Side-chain replacements in a minibinder against a bacterial DUF2200 family protein

The starting design was an 81-residue minibinder that laid its second and third helices, and the loop between them, against a largely helical surface of a bacterial DUF2200 family protein. All structures and changes in binding described here were predicted computationally, and none was observed in an experiment.

Target sequence: MDNTRVYRMTFASVYPHYMAKAEKKGRTKTEVDEIIFWLTGYDAEALQEHINKKTDFEQFFTQAPQINPNVEDIEDPLMQRVRYLDKLIDELAKGKSTKKILRR

Starting design: MEEKYKYYRKKLKIYEGVLEFFKREGKVSKEIQDKVFGPLNEIITDGLFLALRAYDMELYNIVADFLFAKEEMLEIVEANQ

In silico complex, binder last:
């Protein structure tokens, strides 16, 4: 099974589901956004622009100013980056502090 | 494994039918929107993180199809405000 559908998912379509997962466990939008900023180097304005333009995950990660160096996959780096973001949101929802989630 | 895919594919087929209803009606009441999007959002959130935890790319692709259907429904709602 290839990852073609995952590449076509837009950040805007998935973002509310990250938020829903985090908020169900008492975490905040600010904490979710901090993870995204740390991973990608985007600021709030850039993030909102990608939401407004319905940028897909391929372009979302390709256009990122940086990708935090804890993410690596030589065969499918885009899928690894999507999976890593999902993992960080899951850690937040499980109660892990953002200081521990944002390695360094 | 086969049981969870059967569940999600059955649900996907239902929501693809709901999308066809949205296309036919064009203007869908807020009450119907809430009854559709509430459970749909829960399925997507649950499926997304289940696929993550299981490293299950097939489920990830099914979740993507739920998202595409939801996105089309939202476009219809926005176009008919």
């Amino acid at each position: 099974m290839d990852n073609t559908r995952v590449y076509r998912m837009t950040f805007a379509s998935v973002y509310p589901h990250y938020m829903a997962k985090a908020e169900k466990k008492g975490r905040t939008k600010t904490e979710v956004d901090e993870i995204i900023f740390w991973l990608t180097g985007y600021d709030a304005e850039a993030l909102q622009e990608h939401i407004n333009k319905k940028t897909d995950f391929e372009q979302f990660f390709t256009q990122a100013p940086q990708i935090n160096p804890n993410v690596e996959d030589i065969e499918d780096p885009l899928m690894q980056r999507v999976r890593y973001l999902d993992k960080l949101i899951d850690e937040l929802a499980k109660g892990k502090s953002t200081k521990k989630i944002l390695r360094r | 494994m086969e049981e969870k895919y059967k569940y999600y594919r059955k649900k996907l087929k239902i929501y693809e039918g709901v999308l066809e209803f949205f296309k036919r009606e064009g203007k869908v009441s807020k009450e119907i929107q809430d009854k559709v999007f509430g459970p749909l959002n829960e399925i997507i959130t649950d499926g997304l993180f289940l696929a993550l935890r299981a490293y299950d790319m097939e489920l990830y692709n099914i979740v993507a199809d739920f998202l595409f259907a939801k996105e089309e429904m939202l476009e219809i709602v926005e176009a008919n405000q």

The binder's second helix ran across target residues His17, Tyr18 and Lys21 and reached a charged patch formed by Arg83, Asp86, Lys87 and Asp90. Its third helix lay along the target's N-terminal region and also met target Met79. Each round made one replacement in the incumbent, the best design up to that point.

The first round, F68M in the third helix, left the predicted stability of the complex about unchanged. Binder Phe68 had rested against target Arg5, Arg8 and Met9, whereas methionine found no lasting partner. The ring therefore seemed to contribute less than its contacts suggested. The starting design remained the incumbent.

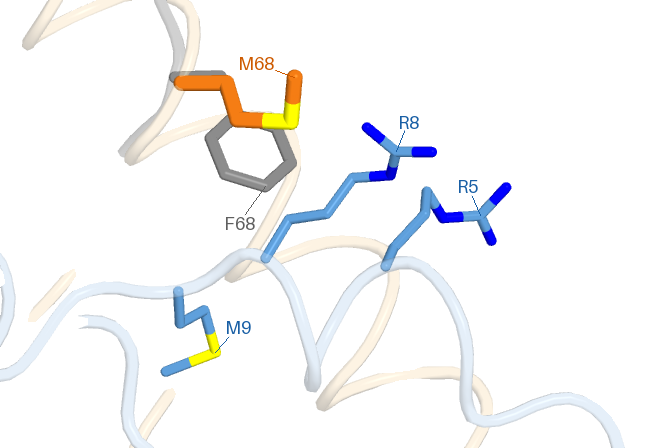
F68M beside target Arg5, Arg8 and Met9, with the old side chain in gray, the new one in orange and target residues in blue. These views use one predicted model apiece and draw its polar contacts as dashes; the description keeps to bonds found in a majority of the models.

Against the incumbent, the L52Q variant won on predicted affinity by a large margin. Leu52, late in the binder's second helix, had lain among target Arg83, Asp86, Lys87 and Asp90. Glutamine stayed against Asp86 and Lys87 while adding a hydrogen bond to Asp90 and a backbone hydrogen bond to Arg83, and binder Leu48 gained contact with Asp86. An amide probably suited these charged surroundings better than a hydrocarbon did. L52Q was carried forward.

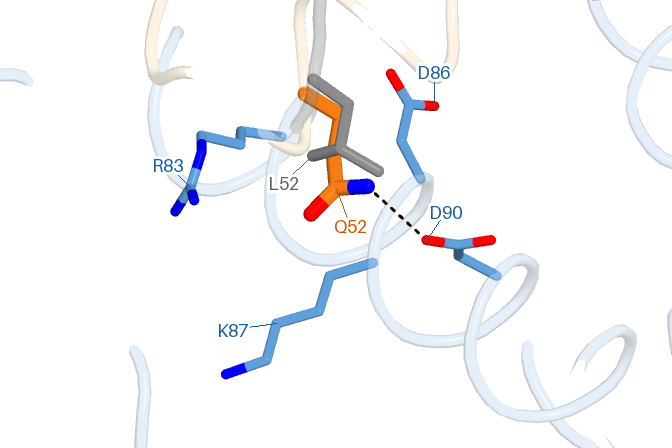
L52Q among target Arg83, Asp86, Lys87 and Asp90.

After F49N, also in the second helix, the modelled affinity was lower. Binder Phe49 had spanned target Tyr18, Lys21, Asp86, Ile89 and Asp90. The smaller asparagine reached only Lys21, and its hydrogen bond there apparently could not make up for the lost aromatic surface. Binder Leu48 also parted from target Tyr18 and Asp86. Phenylalanine was retained.

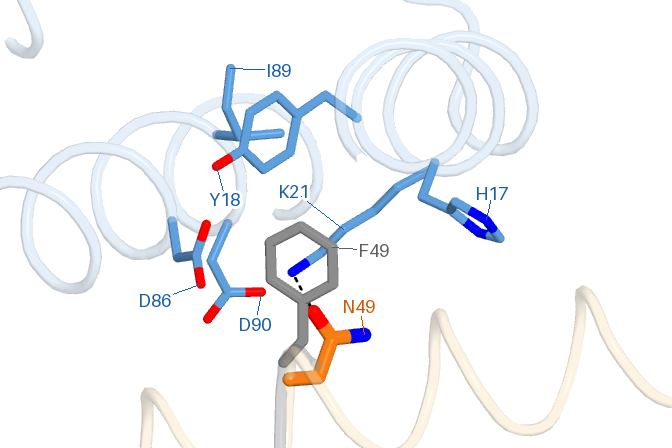
F49N with target Tyr18, Lys21, Asp86, Ile89 and Asp90.

The next round assessed M57R, early in the third helix, and the computed verdict was neutral. Binder Met57 had leaned on target Met79, while arginine only grazed that residue and target Asn3 and Asp76. No salt bridge formed with the aspartate, and the incumbent stood.

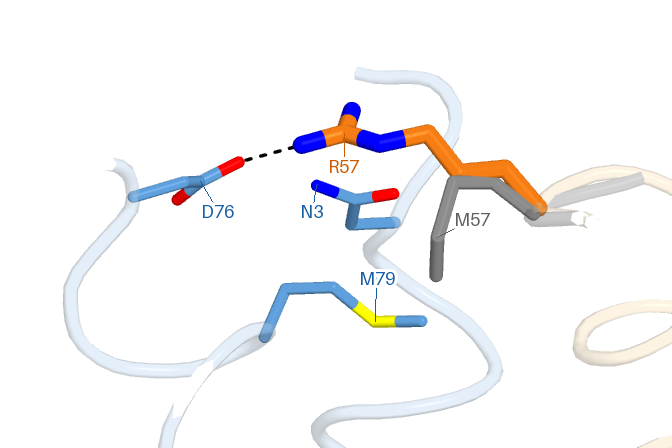
M57R near target Asn3, Asp76 and Met79.

K70M, farther along the third helix, was predicted to worsen binding. Binder Lys70 had donated a hydrogen bond to target His17. Methionine, which has a similar shape but no amino group, made no steady contact, and binder Thr45 lost touch with target Lys21. The polar tip seemed to matter, and lysine stayed.

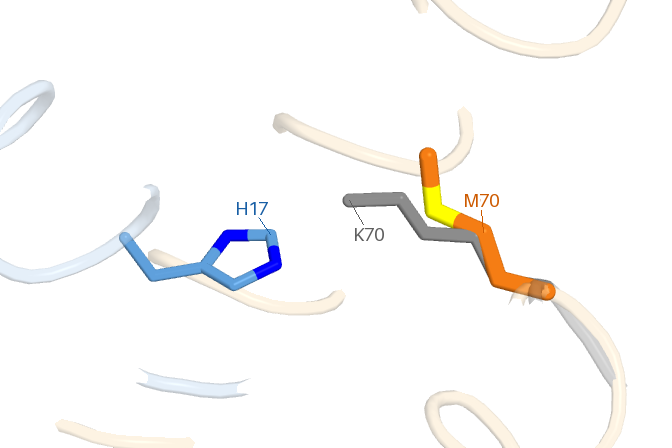
K70M beside target His17.

The binding prediction for Q52K was a large loss. Lysine kept the contacts with target Asp86 and Lys87 and exchanged the hydrogen bond to Asp90 for a salt bridge, but the backbone hydrogen bond to Arg83 disappeared. A positive charge near target Arg83 and Lys87 may have cost more in repulsion and lost hydration than the salt bridge returned. The binder kept Gln52.

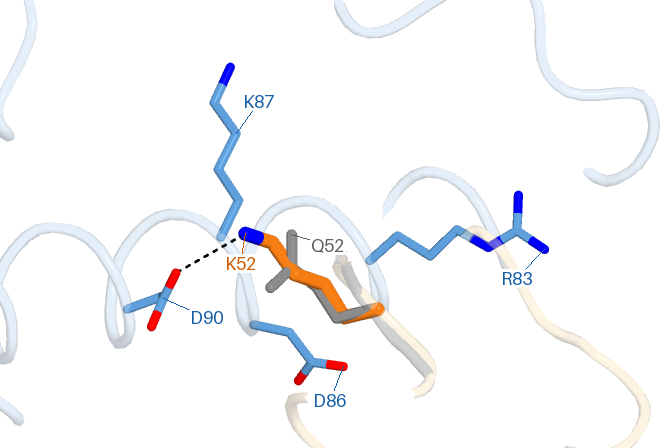
Q52K among target Arg83, Asp86, Lys87 and Asp90.

A64K, in the middle of the third helix, greatly destabilized the modelled complex. Binder Ala64 had sat against target Arg5 and Met9, whereas lysine touched Tyr7 and Met9. Elsewhere, binder Gln52 lost its hydrogen bond to target Asp90, and binder Thr45 and Tyr60 left target Lys21 and Val6, respectively. Such scattered changes suggested that a long, charged side chain could not fit without shifting the binder. Alanine was kept.

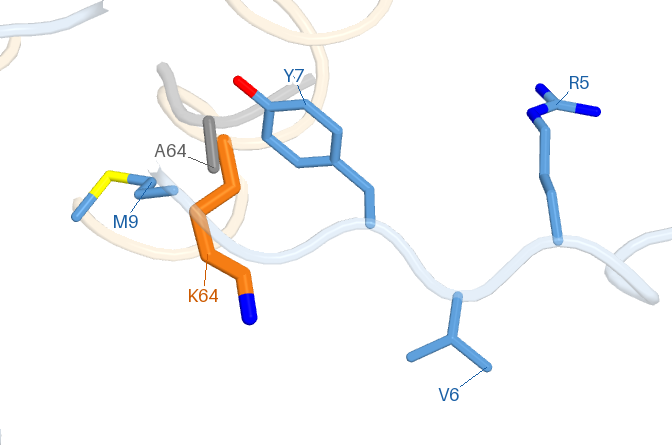
A64K with target Arg5, Val6, Tyr7 and Met9.

The N61Q variant roughly tied with the incumbent on predicted affinity. Asn61, in the binder's third helix, had touched target Arg5 and hydrogen-bonded to the backbone of Asp2. The longer glutamine added hydrogen bonds to target Asn3 and the backbone of Arg5 and Val6. These may merely have replaced bonds to water, and the replacement was not adopted.

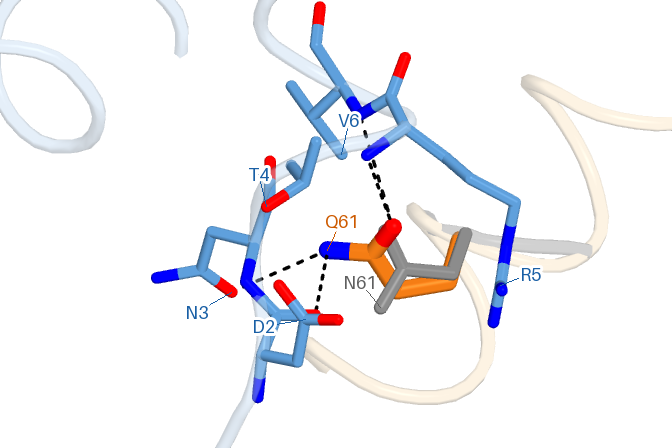
N61Q along target residues Asp2 to Val6.

After Q52Y, the expected affinity was about the same. Tyrosine preserved the backbone hydrogen bond to target Arg83 and lay against Arg83, Asp86, Lys87 and Asp90, although it made no hydrogen bond to Asp90. The position thus appeared to accept uncharged side chains of quite different shapes if they carried a polar group. Glutamine remained in place.

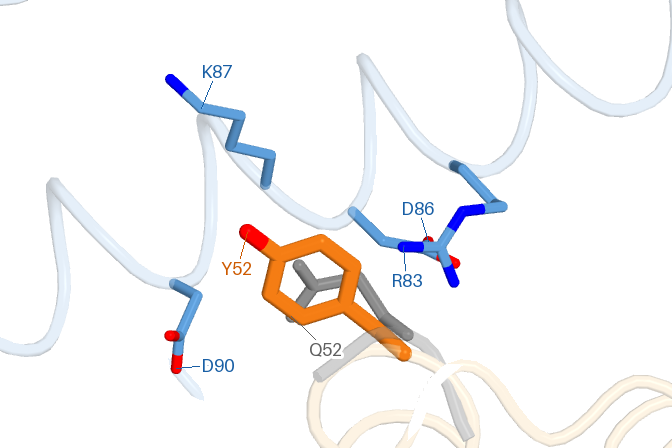
Q52Y among target Arg83, Asp86, Lys87 and Asp90.

For D65Y, in the third helix, the computed verdict was a gain. Binder Asp65 had formed a salt bridge with target Arg5. Tyrosine gave this up but lay across target Met1, Asp2 and Arg5 and hydrogen-bonded to the backbone of Asp2. Binder Asn61 also gained hydrogen bonds to the backbone of target Arg5 and Val6. Broader coverage of the target's N-terminus plausibly outweighed the lost ion pair, and D65Y joined L52Q in the incumbent.

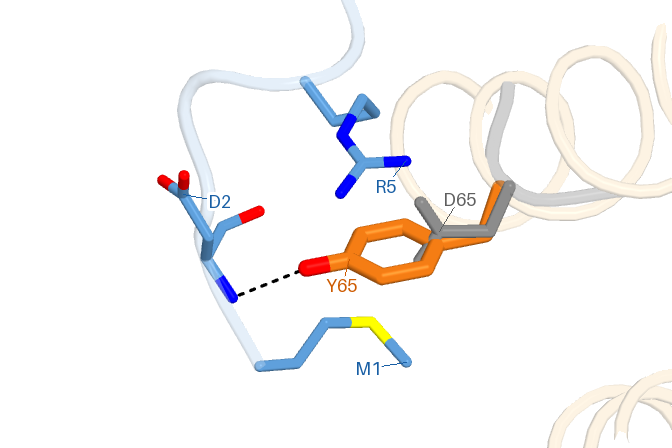
D65Y beside target Met1, Asp2 and Arg5.

Next came F49L, which weakened binding in the model. Leucine touched only target Asp90, giving up the ring's contacts with Tyr18, Lys21, Asp86 and Ile89, while binder Leu48 traded target Tyr18 and Asp86 for His17. Hydrophobic character alone seemed insufficient here, and the binder kept Phe49.

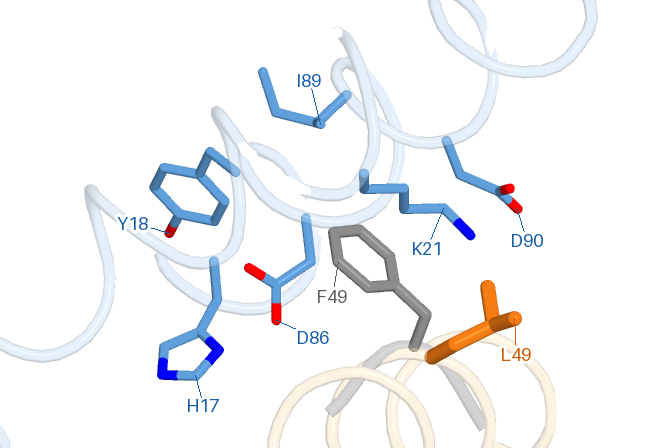
F49L with target Tyr18, Lys21, Asp86, Ile89 and Asp90.

The binding prediction for Y60F, in the third helix, was a loss. Binder Tyr60 had contacted target Val6, Met79 and Arg83 and hydrogen-bonded to Asp86, whereas phenylalanine held only Met79 and Arg83. Since the two side chains differ by just a hydroxyl, that group probably helped to anchor the ring. Tyrosine was retained.

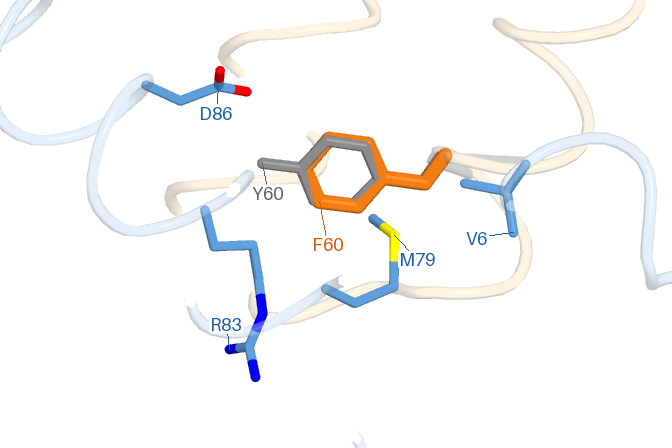
Y60F with target Val6, Met79, Arg83 and Asp86.

Y55L, in the loop between the two helices, destabilized the predicted complex. Both side chains touched target Arg83, so the local contacts did not explain the result. Farther away, binder Asn61 and Tyr65 lost their hydrogen bonds to the backbone of target Asp2, and Tyr65 left target Met1, perhaps because the third helix had moved. The replacement was discarded.

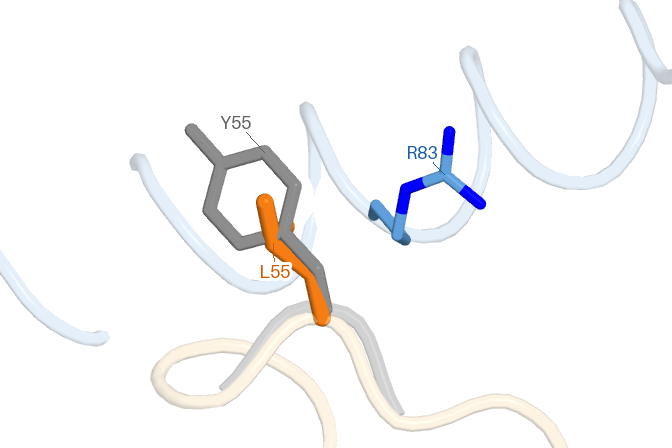
Y55L beside target Arg83.

Against the incumbent, the F49Y variant lost heavily on computed affinity. Of the phenylalanine's partners, tyrosine retained only target Asp90, and binder Leu48 again separated from target Tyr18 and Asp86. The site may have had neither room nor a suitable partner for the added hydroxyl. The incumbent was unchanged.

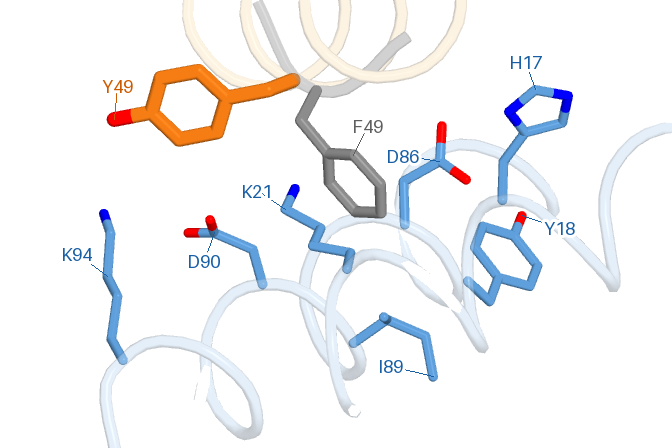
F49Y with target Tyr18, Lys21, Asp86, Ile89 and Asp90.

After Q52R, the predicted affinity was far lower. Like lysine, arginine stayed against target Asp86 and Lys87 and formed a salt bridge with Asp90 in place of glutamine's hydrogen bond. It also brought its charge close to target Lys94. This strengthened the inference that the patch disfavored a cation at this position, and glutamine was kept.

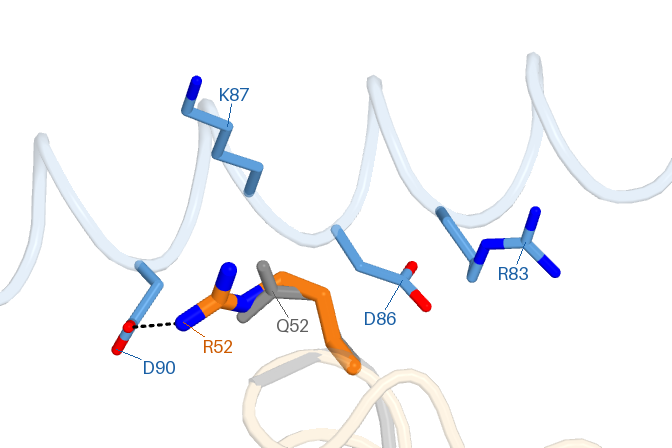
Q52R among target Arg83, Asp86, Lys87 and Asp90.

When Y60Q was assessed, the modelled verdict was a loss. Glutamine still touched target Val6 and Met79 but lacked tyrosine's contact with Arg83 and its hydrogen bond to Asp86. Taken with Y60F, this suggested that neither a ring nor a polar group sufficed alone. Tyr60 stayed in the binder.

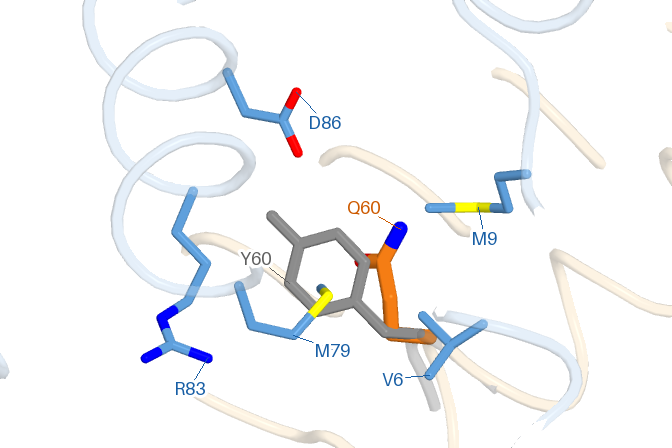
Y60Q with target Val6, Met79, Arg83 and Asp86.

Back in the loop, Y55N was predicted to improve binding. Asparagine touched target Arg83 just as tyrosine had, so the contacts offered no explanation. Asparagine readily adopts backbone conformations found in turns and may have suited the loop better than either tyrosine or leucine. The replacement was carried forward.

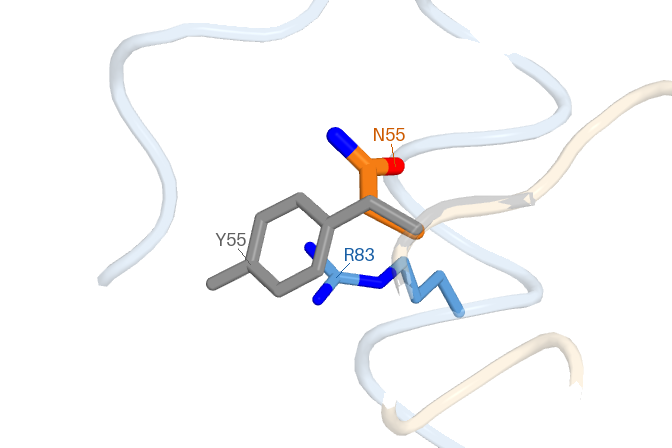
Y55N beside target Arg83.

The best design overall combined L52Q, Y55N and D65Y. It was predicted to bind far better than the starting design, and its interface was modelled with confidence.

Final design: MEEKYKYYRKKLKIYEGVLEFFKREGKVSKEIQDKVFGPLNEIITDGLFLAQRANDMELYNIVAYFLFAKEEMLEIVEANQ

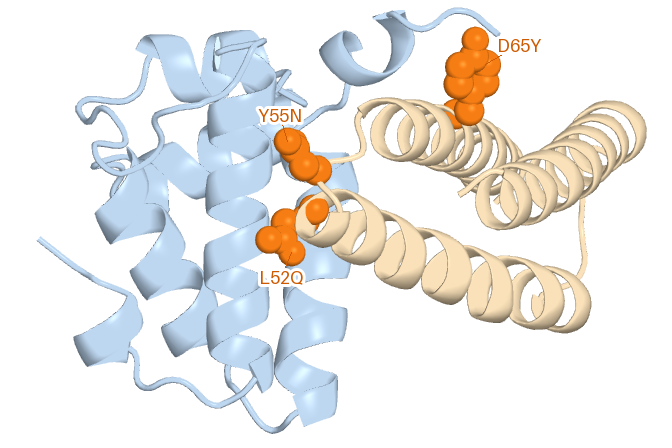
The final complex, with the target in pale blue, the binder in pale orange and the side chains from L52Q, Y55N and D65Y as orange spheres.

Taken together, the predictions favored an interface carried by aromatic side chains on both binder helices. They preferred phenylalanine at position 49, against target Tyr18 and Ile89, tyrosine at 60, with its hydroxyl on target Asp86, and tyrosine at 65, across the target's N-terminus. Around these they favored an uncharged polar residue such as glutamine or tyrosine at binder position 52, asparagine in the loop at 55, a small alanine at 64, and a lysine at 70 able to reach target His17. Binder positions 57, 61 and 68 each tolerated the one replacement tried. The predictions weighed most heavily against a positive charge at 52, even with a salt bridge, a lysine at 64 and an added hydroxyl at 49, and they also disfavored smaller side chains at 49 and 60, leucine at 55 and methionine at 70.